The target is the sugar isomerase (SIS) domain of the bifunctional protein glk from Paraburkholderia xenovorans. Its binding site is a largely helical surface with adjoining loops, where hydrophobic side chains lie beside charged ones.

Target sequence: AIDLLNGARRIEFYGLGNSNIVAQDAHYKFFRFGIPTIAYGDLYMQAASAALLGKGDVIVAVSKSGRAPELLRVLDVAMQAGAKVIAITSSNTPLAKRATVALETDHIEIRESQLSMISRILHLVMIDILAVGVAIRRAV

The starting binder is a helical miniprotein of 78 residues: SIRLVRSIIRILRRLLRRARSPEAFSFLISALSRLIIYVSLVAENSGDSREYRRFIRELRRLRRRARRRLRRVIRRLS

This is the structural model for those sequences.
Amino acid sequence: AIDLLNGARRIEFYGLGNSNIVAQDAHYKFFRFGIPTIAYGDLYMQAASAALLGKGDVIVAVSKSGRAPELLRVLDVAMQAGAKVIAITSSNTPLAKRATVALETDHIEIRESQLSMISRILHLVMIDILAVGVAIRRAV
Amino acid sequence: SIRLVRSIIRILRRLLRRARSPEAFSFLISALSRLIIYVSLVAENSGDSREYRRFIRELRRLRRRARRRLRRVIRRLS
């Protein structure tokens, strides 16, 4: 995933609802690397922007469920045009299966206590890891 | 999951060895701090917390190392 981000012409971070918080966090971390970046938390804007993407462009999609049909359709349009998709999502989801690279964030060994806050923390860790990787590559 | 956390720790350890810039160390410290919180919460909700407590000790060690290296790099810039 880090190689895709470091070589990207443009990076877009997509997240709906609570995942938009993660997408916005990613935007603030990545804009300093000199790669055009933006985050969209709104499906309409995601669809409009994705239709303009192509080869060399990278979408980072953050979705706990990985099942939102509208998001999946948006990503299909971008991928058909040559964009690459990095997904931060659960395993065995439609999003994970579609993405160019999936960063899977399951934690199913905990009892039924399903805190969206815990999942969001793990998503933020994954964003930090990506940011470290790009920072290392660009320091050379 | 224990497997996921172990995997992430290996990645972070590798990234710490490679990091050279204040930005990389700052993001590493952020990642390590958040992961400590995550593992602590998972451990409190788990019936077996021994492995998770071991991970927390390792993560704290890595974070101390990252903080030392960041301080060293900042001094060299001044």

All structures and effects on binding here are estimates from a predictive model, not measurements. Substitutions are always in the binder, and the residues they contact belong to the target. Each variant is compared with the baseline, the best design so far.

What happens when serine 21 to methionine, phenylalanine 27 to glutamine, arginine 34 to lysine and tyrosine 38 to glycine are combined? Predicted binding is greatly reduced, and the model cannot place the binder reliably. In the baseline, binder helix 2 rests Phe27 against Lys29, Arg32, Phe33, Ala131 and Val132, pairs Arg34 with Asp25 and Asp128, and lays Tyr38 on His107, Ile118 and Leu122. Losing two aromatic rings is a plausible cause, though neither is tested alone here.

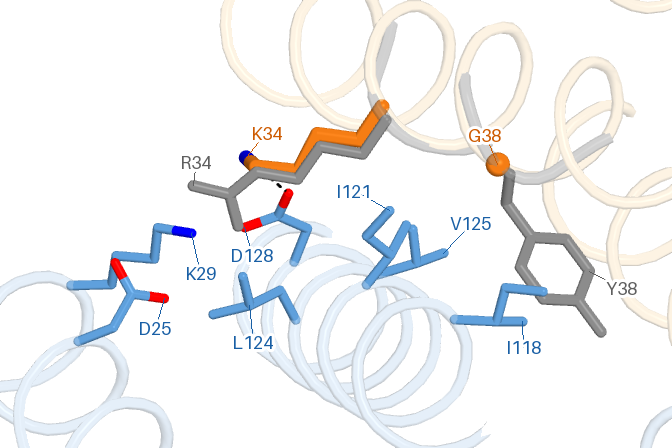
Arginine 34 to lysine and tyrosine 38 to glycine near target Asp25, Ile118 and Asp128, with old side chains gray, new ones orange and target residues blue. Dashes in these pictures mark polar contacts in a single prediction; the text counts only contacts that most of the models share.

How does serine 21 to threonine fare alone? Predicted binding is essentially unchanged. This loop residue only grazes the target, at Ala135 before and Ala139 after.

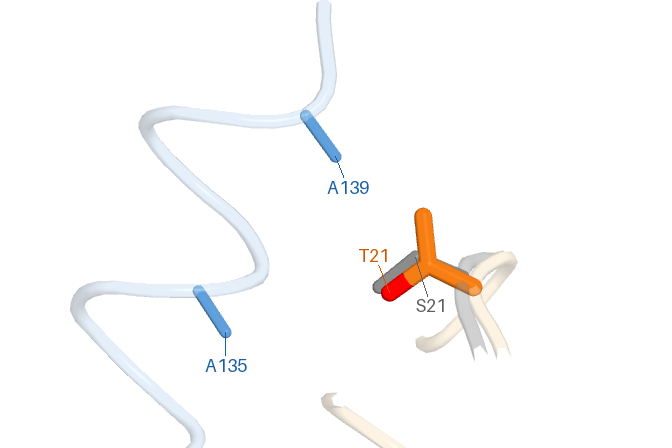
Serine 21 to threonine, with target Ala135 and Ala139.

What about isoleucine 2 to arginine, at the start of helix 1? The calculation shows no real difference. Neither side chain keeps a steady contact with the target.

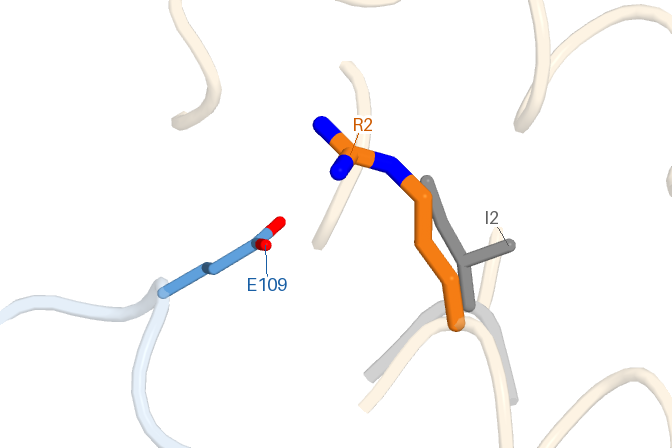
Isoleucine 2 to arginine, with target Glu109.

What follows from isoleucine 2 to valine, phenylalanine 27 to glutamine, arginine 34 to alanine and tyrosine 52 to asparagine? The result is a large predicted loss, with no dependable binding arrangement. The binder's Ile2 and Tyr52 (helix 3) had little contact to lose, so suspicion falls on removing its Phe27 ring and Arg34 salt bridges.

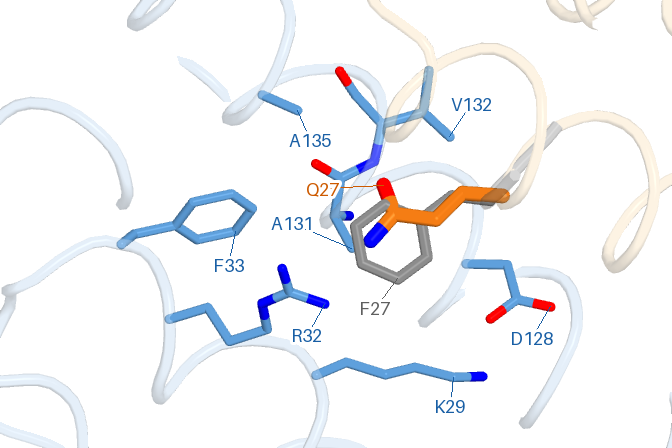
Phenylalanine 27 to glutamine, with target Lys29, Phe33, Ala131 and Val132.

How does glutamate 23 to leucine, in helix 2, compare? It comes out ahead in the prediction and becomes the baseline. Glutamate only brushed Arg32, whereas leucine packs against Arg32, Phe33 and Val140. The binder also gains hydrogen bonds from Ser21 to the Val140 backbone and from Tyr38 to His107. Despite the nearby arginine, this spot seems to reward nonpolar packing over a complementary charge.

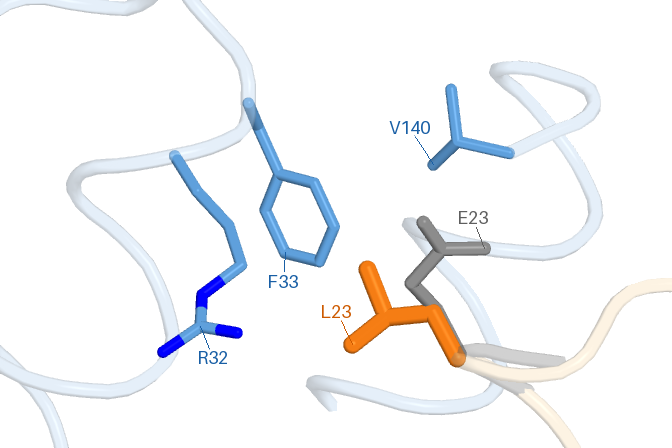
Glutamate 23 to leucine, with target Arg32, Phe33 and Val140.

What is the effect of leucine 12 to serine, phenylalanine 27 to tyrosine, arginine 34 to serine and isoleucine 37 to lysine? Predicted binding stays about level. The binder's Ser12 loses most contact with Ile129, and its Ser34 makes no salt bridges. However, its Tyr27 preserves the ring's packing and hydrogen-bonds to the Lys29 backbone, while its Lys37 packs on Ile121. Gains may offset losses.

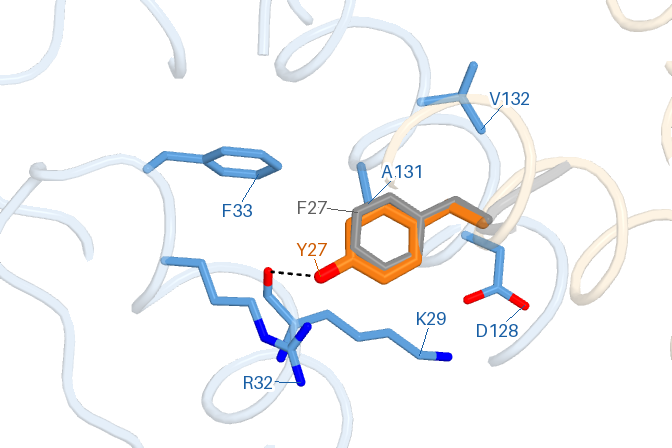
Phenylalanine 27 to tyrosine, with target Lys29, Phe33, Ala131 and Val132.

Where do isoleucine 11 to tryptophan, leucine 15 to proline, leucine 35 to glutamate and isoleucine 37 to valine leave the design? This variant is disfavored by the calculation. The binder's Trp11 reaches Met126, but its Pro15 keeps only Val132 of leucine's two partners, losing Ile136. Proline may distort helix 1, and the new glutamate puts a charge against nonpolar Val125; either could contribute.

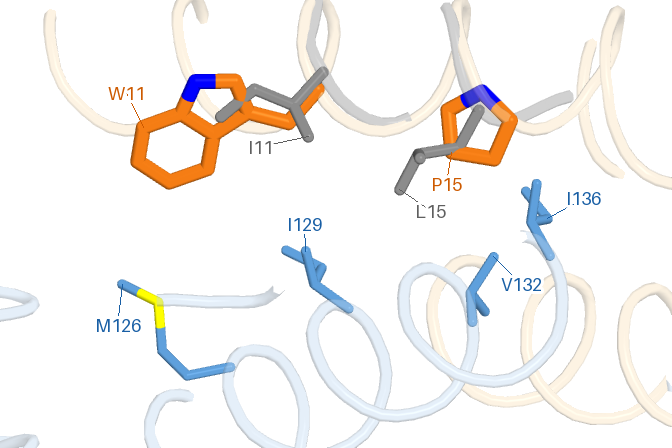
Leucine 15 to proline and isoleucine 11 to tryptophan, with target Met126, Ile129, Val132 and Ile136.

What does asparagine 45 to glutamine do in helix 2? It leaves predicted binding much the same. The longer side chain exchanges a hydrogen bond to Gln114 for packing on Ile110, apparently an even trade.

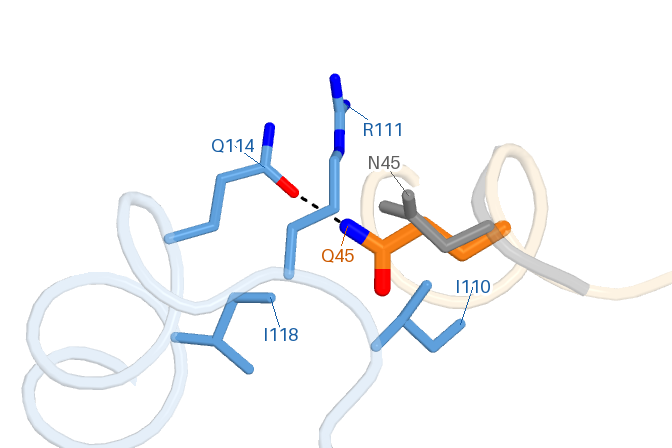
Asparagine 45 to glutamine, with target Ile110, Arg111 and Gln114.

And alanine 24 to isoleucine, early in the same helix? Predicted binding is reduced. Alanine lightly touched Val132, Ala135, Ile136 and Val140. Isoleucine packs on Ala135 and Ile136, but the binder's Ser21 and Leu23 stop packing on Val140, and its Leu23 also leaves Phe33. The extra bulk probably props the surfaces apart.

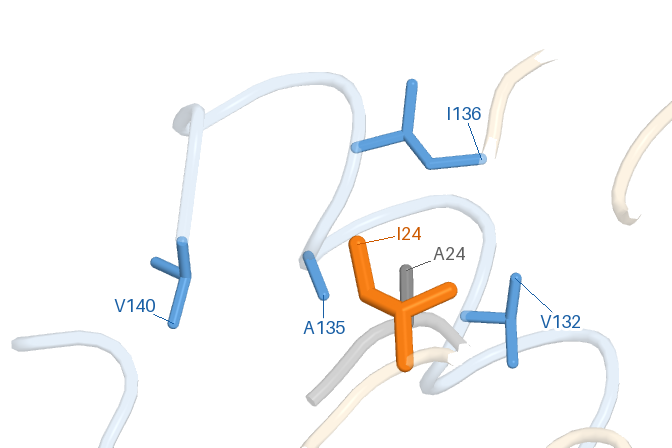
Alanine 24 to isoleucine, with target Val132, Ala135, Ile136 and Val140.

How does leucine 15 to glutamine, in helix 1, turn out? It brings a predicted gain and is carried forward. Glutamine retains leucine's packing on Val132 and Ile136 and adds a hydrogen bond to the Ile129 backbone. A polar tip can apparently suit a hydrophobic patch when it finds a partner there.

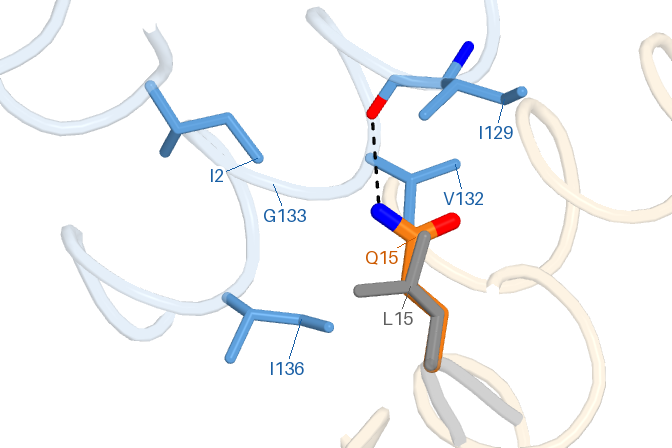
Leucine 15 to glutamine, with target Ile129, Val132, Gly133 and Ile136.

What comes of leucine 4 to methionine, also in helix 1? The prediction hardly moves. Methionine keeps the Thr105 contact and adds Asp106 and Leu122, yet the wider reach brings no clear benefit, which the contacts do not explain.

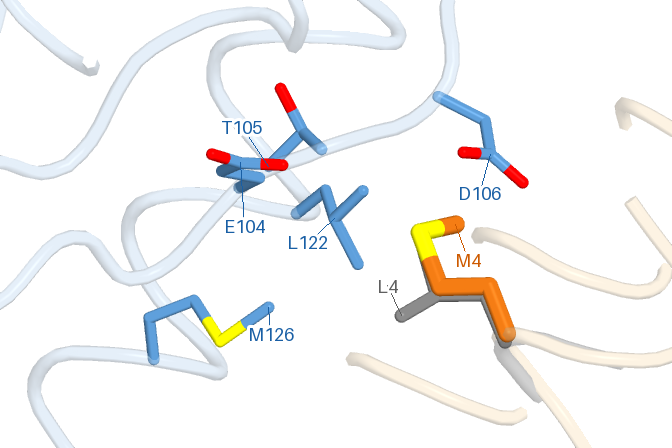
Leucine 4 to methionine, with target Thr105, Asp106 and Leu122.

How does helix 2 respond to leucine 23 to valine, phenylalanine 27 to histidine, leucine 35 to glutamine and leucine 41 to asparagine? The variant falls far behind in the prediction. The binder's Val23 loses Phe33 and Val140, and its His27 loses Phe33 and Val132. The new amides lie against hydrophobic Val125 and Ile118. Weakened nonpolar packing is the likely cause, though no single substitution can be blamed.

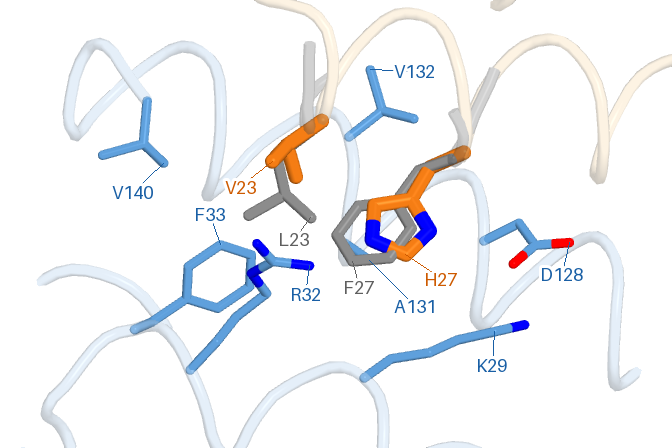
Phenylalanine 27 to histidine and leucine 23 to valine, with target Arg32, Phe33, Val132 and Val140.

What does phenylalanine 27 to glutamine do by itself? It produces a predicted loss. Of the ring's partners, Lys29, Phe33, Ala131 and Val132, only Ala131 remains. This isolates the value of the ring, and suggests that its removal contributed to the two earlier losses involving this substitution.

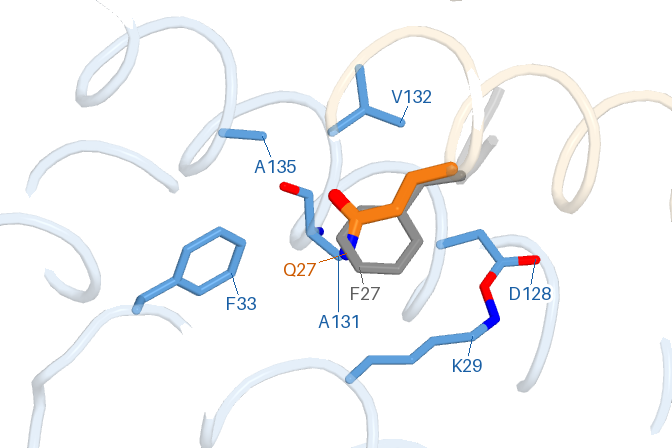
Phenylalanine 27 to glutamine, with target Lys29, Phe33, Ala131 and Val132.

What about arginine 34 to tyrosine alone? Predicted binding is about the same. Tyrosine keeps the packing on Leu124 but gives up the salt bridges to Asp25 and Asp128. It also removes a positive charge near Lys29, which may compensate. Either way, those salt bridges look dispensable.

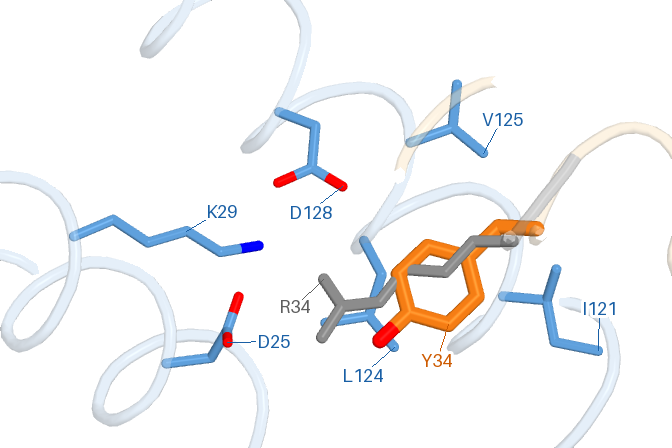
Arginine 34 to tyrosine, with target Asp25, Lys29, Leu124 and Asp128.

What results from glutamine 15 to isoleucine, phenylalanine 27 to valine, isoleucine 37 to methionine and tyrosine 52 to leucine? The calculation strongly disfavors this variant. The binder's Ile15 cannot hydrogen-bond to Ile129 through its side chain, and its Val27 touches Asp128 and Val132 but misses Lys29, Phe33 and Ala131. The other two residues pack on Ile121 and Ile108. Hydrophobic character alone may not replace the ring's reach.

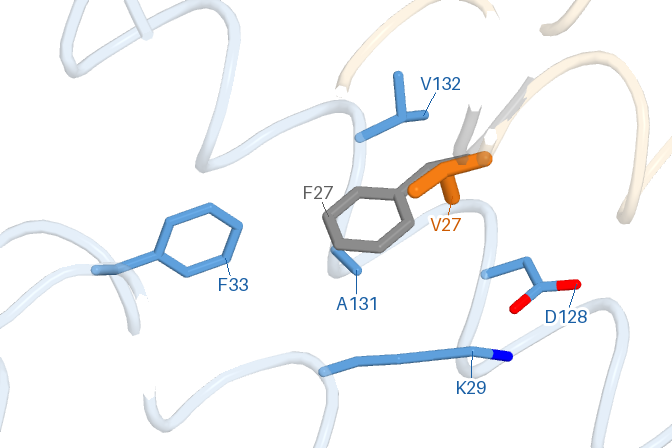
Phenylalanine 27 to valine, with target Lys29, Phe33, Asp128 and Val132.

How do isoleucine 11 to threonine, serine 21 to threonine, leucine 35 to methionine and asparagine 45 to glutamine fare together? Predicted binding is improved, and all four enter the baseline. The binder's Met35 packs on Val125, which leucine only skimmed. Its Gln45 keeps the hydrogen bond to Gln114, adds one to the Arg111 backbone, and packs on Ile110 and Arg111. Both threonines retain their predecessors' contacts. The substitutions at 21 and 45 were each neutral on earlier baselines, so the credit belongs to the set.

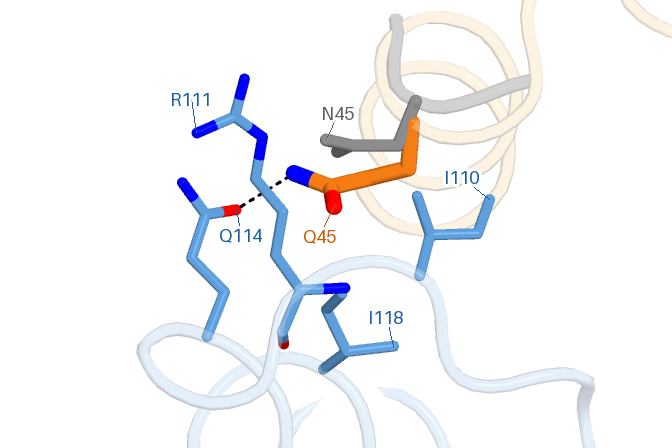
Asparagine 45 to glutamine, with target Ile110, Arg111 and Gln114.

What happens with glutamine 45 to tryptophan? There is no clear predicted change. Tryptophan gives up both hydrogen bonds but lies along Ile108, Glu109 and Ile110, so broad packing can apparently stand in for them.

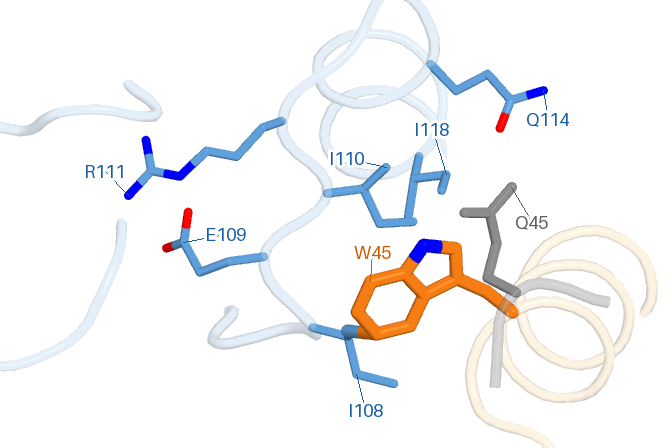
Glutamine 45 to tryptophan, with target Ile108, Glu109, Ile110 and Gln114.

What is the effect of arginine 18 to alanine, in helix 1? The variant comes out about even in the prediction. Alanine still packs on Ile136 and removes a like charge near Arg137, while the binder's Gln45 loses its hydrogen bond to the Arg111 backbone. These effects may cancel or simply be small.

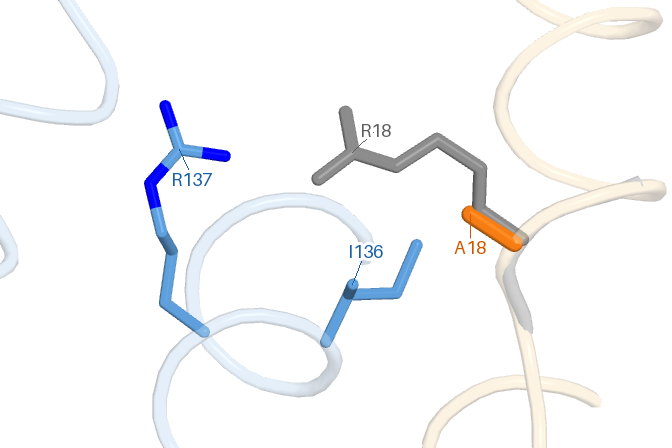
Arginine 18 to alanine, with target Ile136 and Arg137.

The best design overall carries Thr11, Gln15, Thr21, Leu23, Met35 and Gln45. Its predicted binding is far better than that of the start, and its interface is modelled with confidence.

Final sequence: SIRLVRSIIRTLRRQLRRARTPLAFSFLISALSRMIIYVSLVAEQSGDSREYRRFIRELRRLRRRARRRLRRVIRRLS

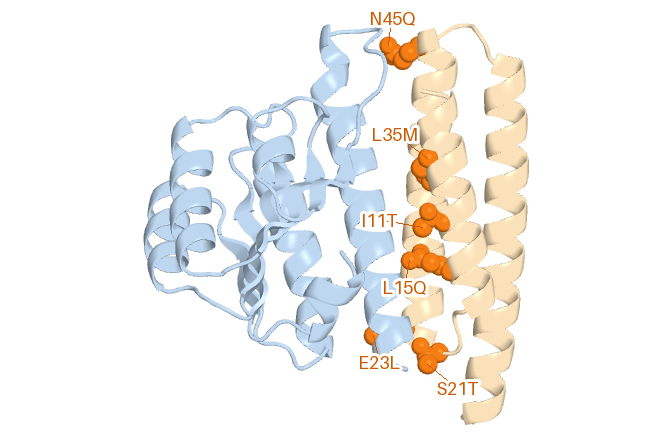
The whole final complex, with the target pale blue, the binder pale orange and side chains that differ from the start shown as orange spheres.

The predictions favor a binder whose helix 2 sets an aromatic ring at position 27 against target Lys29, Phe33, Ala131 and Val132, with phenylalanine best supported and tyrosine tolerated in combination. They also favor leucine at binder position 23, near target Arg32 and Val140, a small residue at 24, and glutamine at 15 to combine packing with a backbone hydrogen bond. Binder Met35, Tyr38 and Leu41 cover the hydrophobic strip of target Val125, Leu122 and Ile118, although none is tested alone. Binder positions 2, 4, 18, 21, 34 and 45 allow some latitude. The calculations argue against losing the ring at 27 or crowding position 24 and, less directly, against proline in helix 1 or unpartnered polar groups on that strip.